Mutating a nanobody against nitrogen regulatory protein P-II

The target is nitrogen regulatory protein P-II from Alphaproteobacteria: MIETVTRKRIEILADTALLTRVTDAIERADITGWSVTPVLSGKGSDGHWREERVMGTDKVIVLTIAAEDKAMALAEDLAPVLTKYGFILSMWDVQVIRGERF

The starting nanobody, numbered sequentially along its chain, is: QVQLQESGGGLVQAGGSLRLSCAASGITSDLTVMAWYRQTPGKQRERIAIIYKSGIAFYVDSVKGRFTISRDDAKNTMYLQMNSLIPEDTAVYYCNLWELGPDGDYEFWGRGTQVTVSS

The two are predicted to dock like this:
């Protein structure tokens, strides 16, 4: 039987130029890993954005999984910047196979 | 220029209490994260408590229930209340804080204050 554990899946939409602000916060929360994916295009309250073929992307999505207390620490860390830089942090419960690794 | 000043360290008997303070001057933006570290000779610094802007705090197991971190943002000051002290708590205690900047956070460290717990 495969065992699972409940964890928070966390998604952070951020400016590419400020990626280190997000990854520093993840490390301060003692979260062991993250992935970054470019945003091809999108729309926010300030207008549209899109990837230029040559220059790369304006926005990234940072993805991670963490135990609930670490996820809340991450949210607290980033709360001051959400309004200032237009970051969006969302999270939801997921079942994780071999959750002790997260 | 940001400067951090720790105070409140010293010699105390086992079972006693101390309250450490860390006052920051030169702050021009929001402080985001504040933490206390400690270091014994020959070992790496250990983060023992961290507090976020909301006041939510986390502790390592060795101090949980005995130490309380707090912050007063009006005074740009962080505190560590240390109760039920044991000789293993003997260390240099450092304050650490982060200031929100236009292109990321800026990290600052205090010079440290000695805490010595005698049996």
């Amino acid at each position: 039987m495969i065992e699972t554990v409940t964890r928070k899946r966390i998604e952070i939409l951020a400016d590419t130029a400020l990626l280190t602000r997000v990854t520093d916060a993840i490390e301060r929360a003692d979260i062991t890993g993250w992935s970054v994916t470019p945003v091809l295009s999108g729309k926010g309250s300030d207008g549209h954005w899109r990837e230029e073929r040559v220059m790369g992307t304006d926005k990234v999505i940072v993805l991670t999984i963490a135990a609930e207390d670490k996820a809340m620490a991450l949210a607290e860390d980033l709360a001051p910047v959400l309004t200032k830089y237009g970051f969006i942090l969302s999270m939801w419960d997921v079942q994780v196979i071999r959750g002790e690794r997260f | 220029q940001v400067q951090l000043q720790e105070s409140g360290g010293g010699l105390v008997q086992a079972g006693g209490s101390l309250r450490l303070s860390c006052a920051a001057s030169g702050i021009t933006s929001d402080l985001t994260v504040m933490a206390w570290y400690r270091q014994t000779p020959g070992k790496q610094r250990e983060r023992i408590a961290i507090i976020y802007k909301s006041g939510i705090a986390f502790y390592v197991d060795s101090v949980k229930g005995r130490f309380t971190i707090s912050r007063d943002d009006a005074k740009n000051t962080m505190y560590l209340q240390m109760n039920s002290l044991i000789p293993e708590d003997t260390a240099v205690y450092y304050c650490n804080l982060w200031e929100l900047g236009p292109d990321g956070d800026y990290e600052f460290w205090g010079r440290g204050t000695q805490v010595t717990v005698s049996s």

All structures and outcomes here are computed rather than measured, and real binding may differ.

Problem: What do Y52F and S54T do in the binder's CDR2 loop?

Solution: The pair is predicted to be strongly deleterious. In the parent sequence, Tyr52 rests against target Ala73, Glu76 and Asp77, and Ser54 hydrogen-bonds to Glu76. The candidate has no reliable bound model, so the effects of losing a hydroxyl and adding a methyl remain unresolved.

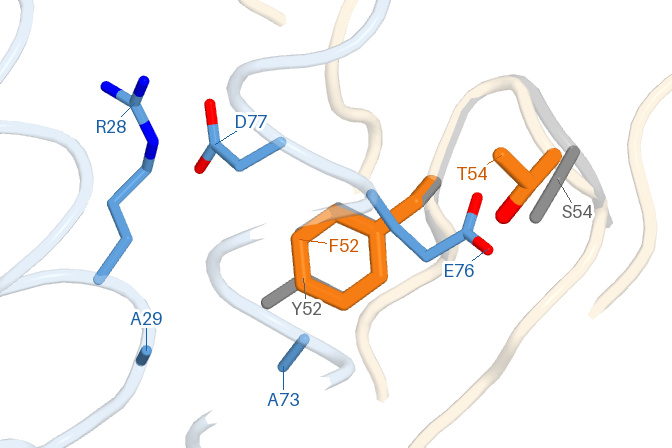
Y52F and S54T overlaid on the parent pose, with old side chains gray, new ones orange, and target residues, including Ala73, Glu76 and Asp77, blue. In every panel, a dashed line is a polar contact in that particular model; only those that persist from model to model count as bonds in the text.

Problem: How does F58K in CDR2 fare with G104W in CDR3?

Solution: This candidate is computed to be highly unfavorable. Phe58 lies against target Asp69 and Ala73, while Gly104 grazes target Leu18 and Arg21. No convincing complex emerges, perhaps because lysine cannot replace the ring's packing or tryptophan is too bulky.

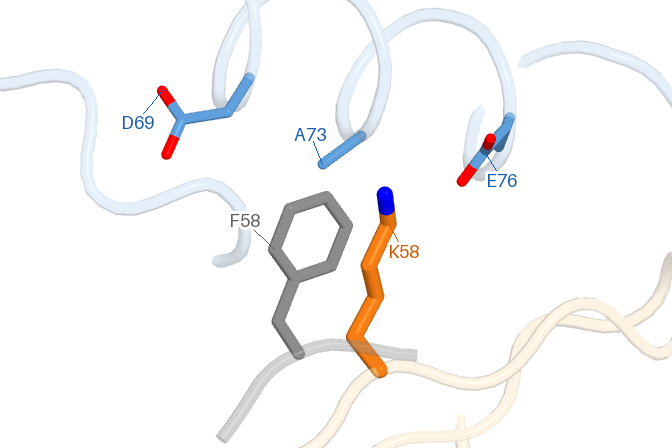
F58K beside target Asp69, Ala73 and Glu76.

Problem: What about G104L alone?

Solution: It is predicted to be beneficial, and joins the parent sequence. Leucine packs against target Thr20 and Arg21, plausibly supplying surface that glycine lacks. Elsewhere, the backbones of binder Lys53 and Ser54 gain hydrogen bonds to target Glu76, although some packing on Glu76 goes and framework Arg47 loses its salt bridge to target Asp30.

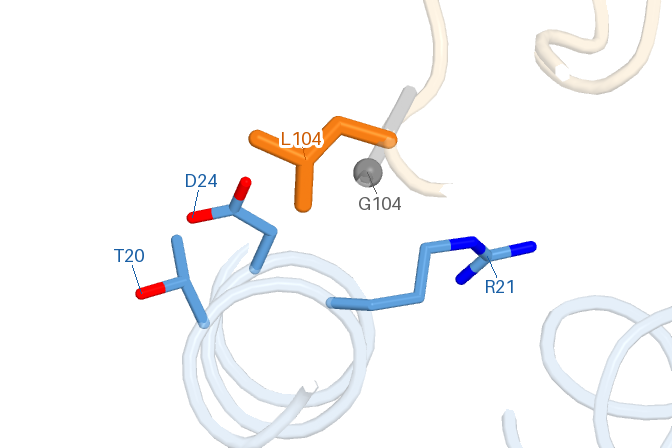
G104L beside target Thr20, Arg21 and Asp24.

Problem: What happens with I56F in CDR2 and D103N in CDR3?

Solution: The result is computed to be very unfavorable. Ile56 only brushes target Glu76, whereas Asp103 contacts target Leu18 and hydrogen-bonds to Tyr85. The candidate cannot be placed with confidence, and either added bulk or lost charge could be responsible.

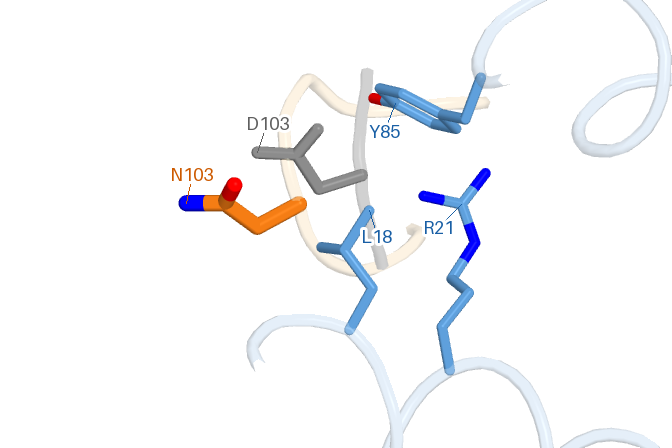
D103N near target Leu18, Arg21 and Tyr85.

Problem: How do V33Q in CDR1 and P102Y in CDR3 perform?

Solution: Together they are predicted to be deleterious. Gln33 keeps valine's packing on target Arg28 and adds hydrogen bonds to Arg28 and Asp77. Tyr102 leans on target Lys84 but loses proline's backbone hydrogen bond to Tyr85. Giving up proline's rigidity may cost more than the new contacts return.

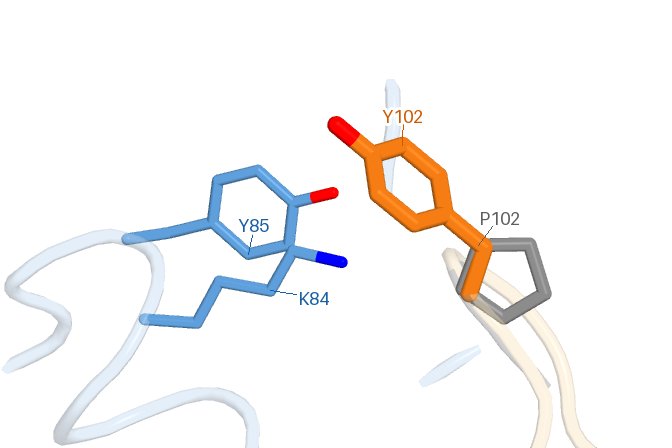
P102Y beside target Lys84 and Tyr85.

Problem: What does Y52D do in CDR2?

Solution: This mutation is predicted to be severely deleterious, leaving no dependable pose. The parent's tyrosine sits on target Ala73 and Asp77. Aspartate removes the ring and brings negative charge toward target Glu76 and Asp77, and both changes probably hurt.

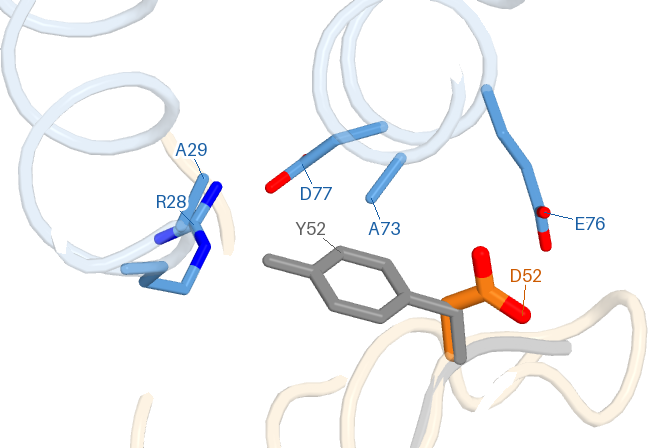
Y52D overlaid on the parent pose near target Ala73, Glu76 and Asp77.

Problem: What comes of L31Q in CDR1 with A57T in CDR2?

Solution: The pair is computed to be favorable, and both enter the parent sequence. Neither original residue touches the target steadily. Gln31 now reaches target Pro80, while Thr57 still makes no lasting contact. Binder Arg47 regains its salt bridge to target Asp30, and binder Leu100 shifts from target Pro80 to Asp77, so the benefit may be partly indirect.

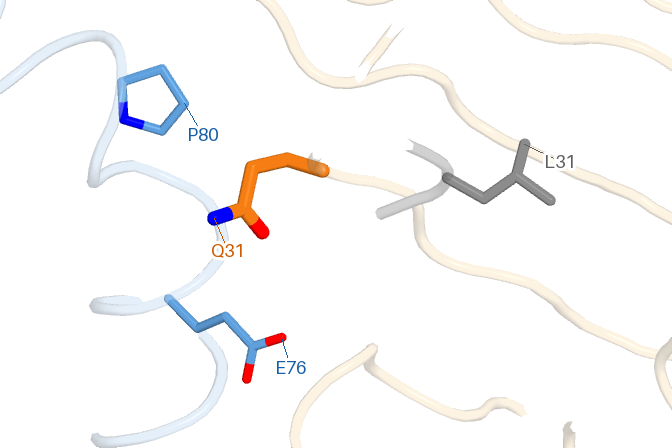
L31Q near target Glu76 and Pro80, with the old binder overlaid on the new pose.

Problem: How does CDR3 respond to P102L and D105Q?

Solution: The combination is predicted to be neutral and is not kept. Proline's packing on target Pro80 and Lys84 gives way to a glancing leucine contact with Val81. Gln105 trades aspartate's salt bridge with target Arg28 for hydrogen bonds to Arg28 and Asp24, and removes a like charge near Asp24. Gains and losses may cancel.

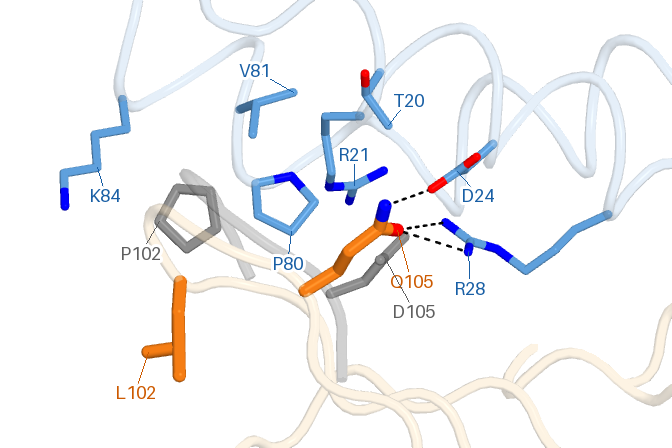
D105Q and P102L among target Asp24, Arg28, Pro80, Val81 and Lys84.

Problem: What do K53E and F58H do in CDR2?

Solution: They are computed to be unfavorable. Position 53 keeps its backbone hydrogen bond to target Glu76, but glutamate may be unwelcome beside that acid. His58 retains phenylalanine's contacts with target Asp69 and Lys70 while losing Ala73. Binder Tyr52 also loses its hydrogen bond to the backbone of target Ala29.

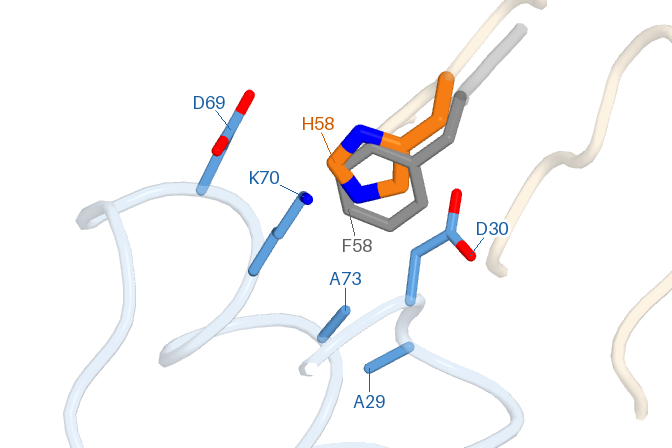
F58H beside target Asp69, Lys70 and Ala73.

Problem: What follows from D103I and D105N in CDR3?

Solution: The prediction is strongly deleterious. Ile103 still touches target Tyr85 but forfeits aspartate's hydrogen bond to it and the salt bridge to Lys84. Asn105 gains a hydrogen bond to target Arg21 and loses the salt bridge to Arg28. Removing these charge pairs together is a plausible cause.

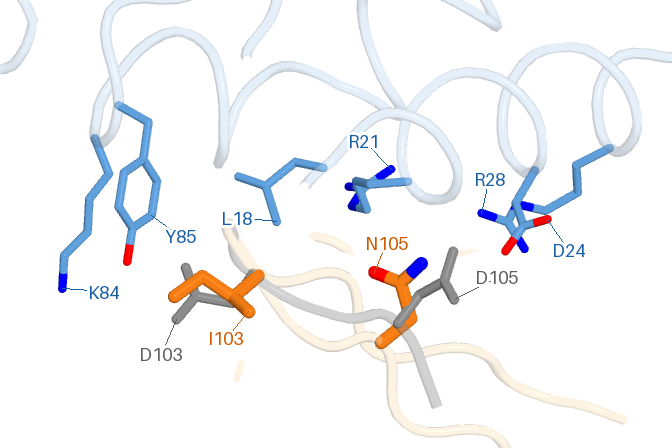
D103I and D105N near target Arg21, Arg28, Lys84 and Tyr85.

Problem: How do L100T and G101K fare in the same loop?

Solution: This candidate is computed to be unfavorable. Leu100 packs against target Asp77, whereas the shorter threonine merely skims the surface. Lys101 preserves glycine's backbone hydrogen bond to target Arg21, though its positive charge may suit that neighbor poorly. Binder Arg47 also loses its salt bridge.

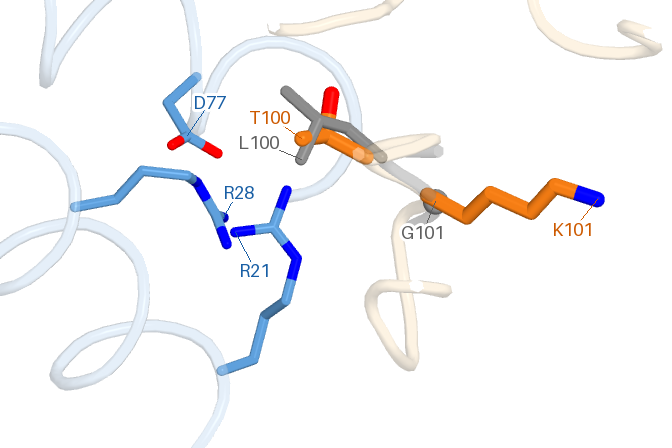
L100T and G101K near target Arg21, Arg28 and Asp77.

Problem: What about Y52P in CDR2 with L104F in CDR3?

Solution: The pair is predicted to be highly deleterious, with no trustworthy bound arrangement. Leu104 now only grazes target Arg21, but Tyr52 hydrogen-bonds to the target backbone at Arg28 and Ala29 and rests on Ala73 and Glu76. Proline has neither the hydroxyl nor the reach, making it the likelier cause.

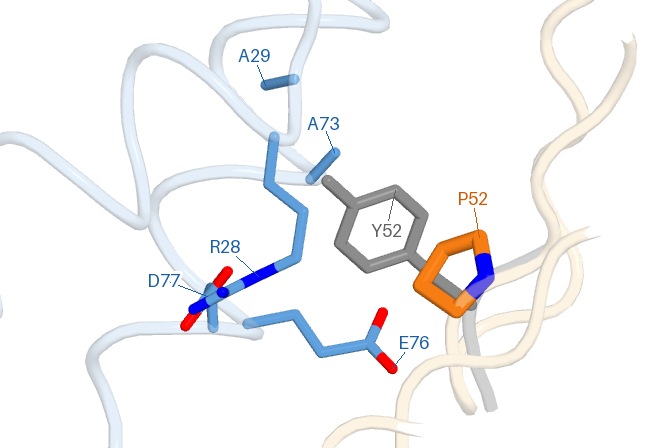
Y52P overlaid on the parent pose near target Arg28, Ala29, Ala73 and Glu76.

Problem: What happens when CDR3 takes P102M and D103M?

Solution: The change is computed to be unfavorable. Met102 keeps proline's contacts with target Pro80 and Lys84 and adds Tyr85. Met103 touches target Leu18, abandoning aspartate's bonds to Lys84 and Tyr85. Nonpolar packing seems a poor substitute for those polar interactions.

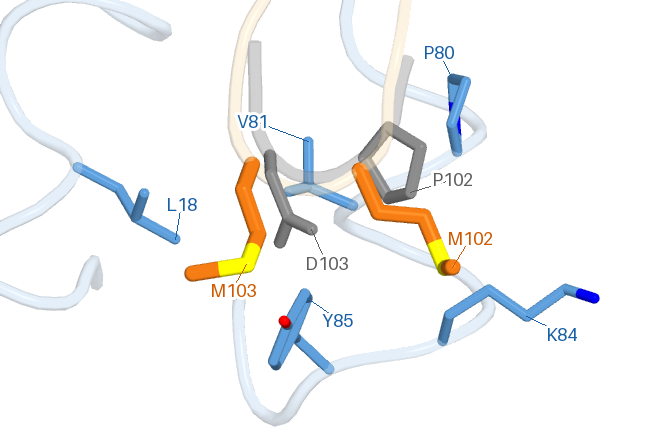
P102M and D103M among target Leu18, Pro80, Lys84 and Tyr85.

Problem: What does S54T do by itself in CDR2?

Solution: It is predicted to be deleterious. Threonine keeps serine's backbone and side-chain hydrogen bonds to target Glu76 and adds packing against it, so the contacts do not explain the result.

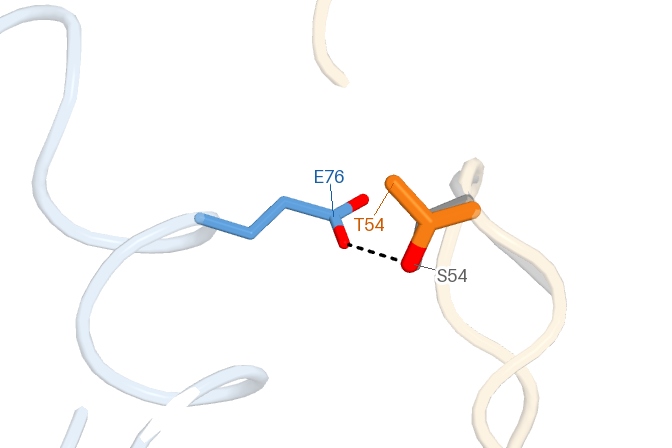
S54T beside target Glu76.

Problem: How do D105A and E107Q perform in CDR3?

Solution: They are predicted to be beneficial, and both join the parent sequence. Ala105 keeps the packing on target Arg21, shedding both the salt bridge to Arg28 and the like charge near Asp24. Position 107 has no steady contact before or after. Relief of repulsion may help, but earlier candidates with Gln105 or Asn105 bring no gain, possibly because of their partner mutations.

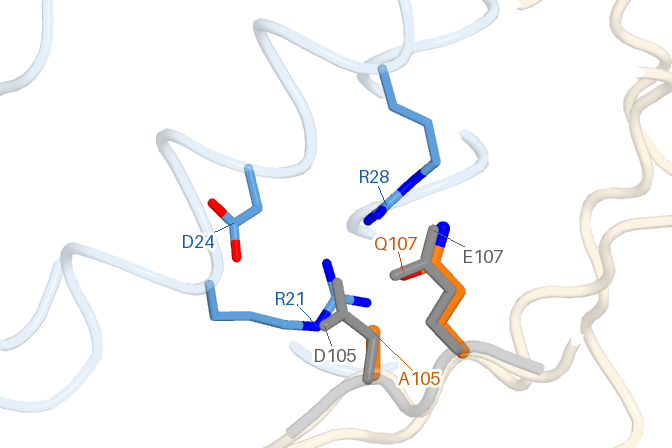
D105A and E107Q with target Arg21, Asp24 and Arg28.

Problem: What comes of Y52N in CDR2 with L100F in CDR3?

Solution: This candidate is computed to be very unfavorable, and its placement is uncertain. Asparagine is probably too short to reproduce tyrosine's links to target Arg28, Ala29, Ala73 and Glu76. Phenylalanine may also fit badly where Leu100 meets target Asp77.

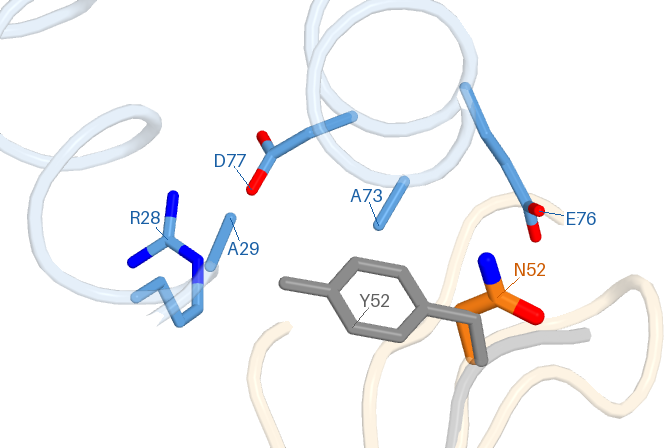
Y52N overlaid on the parent pose near target Arg28, Ala29, Ala73 and Glu76.

Problem: What does D30S do in the binder's CDR1?

Solution: It is predicted to be neutral, and the parent sequence stays. Neither aspartate nor serine makes a lasting target contact here.

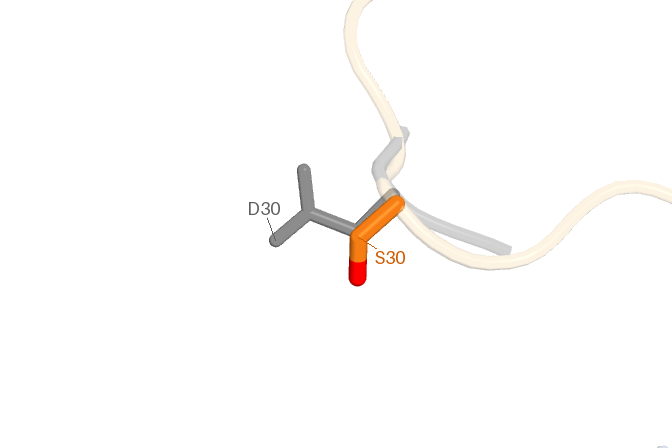
D30S on the binder, with no target residue close enough to draw.

The best design overall carries L31Q, A57T, G104L, D105A and E107Q. It is computed to be far more favorable than the start, with a confidently predicted interface.

Final sequence: QVQLQESGGGLVQAGGSLRLSCAASGITSDQTVMAWYRQTPGKQRERIAIIYKSGITFYVDSVKGRFTISRDDAKNTMYLQMNSLIPEDTAVYYCNLWELGPDLAYQFWGRGTQVTVSS

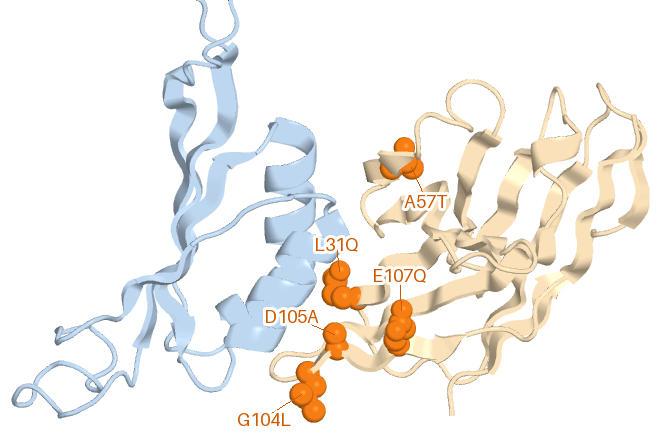
The final complex, with the target pale blue, the binder pale orange, and side chains that differ from the start as orange spheres.

On this largely helical site, the predictions favor a binder built around Tyr52, whose ring lies on target Ala73 and Glu76 while its hydroxyl reaches the backbone of Arg28 and Ala29. Nearby, they favor serine at 54 for target Glu76 and phenylalanine at 58 over target Asp69, Lys70 and Ala73. Binder Arg47 pairs with target Asp30, and binder Ile50 and Trp98 cover target Arg28, though these positions go untested.

In CDR3, the predictions favor leucine at 100 against target Asp77, proline at 102 against Pro80 and Lys84, and aspartate at 103 opposite Lys84. Near target Arg21 they favor leucine at 104, the only gain traced to a single mutation. A small, neutral Ala105 and a Gln31 reaching target Pro80 are each supported only as part of a pair. The predictions argue against replacing binder Tyr52 or branching position 54 and, less directly, against removing the charge at 103 or adding acids near target Glu76 and Asp77.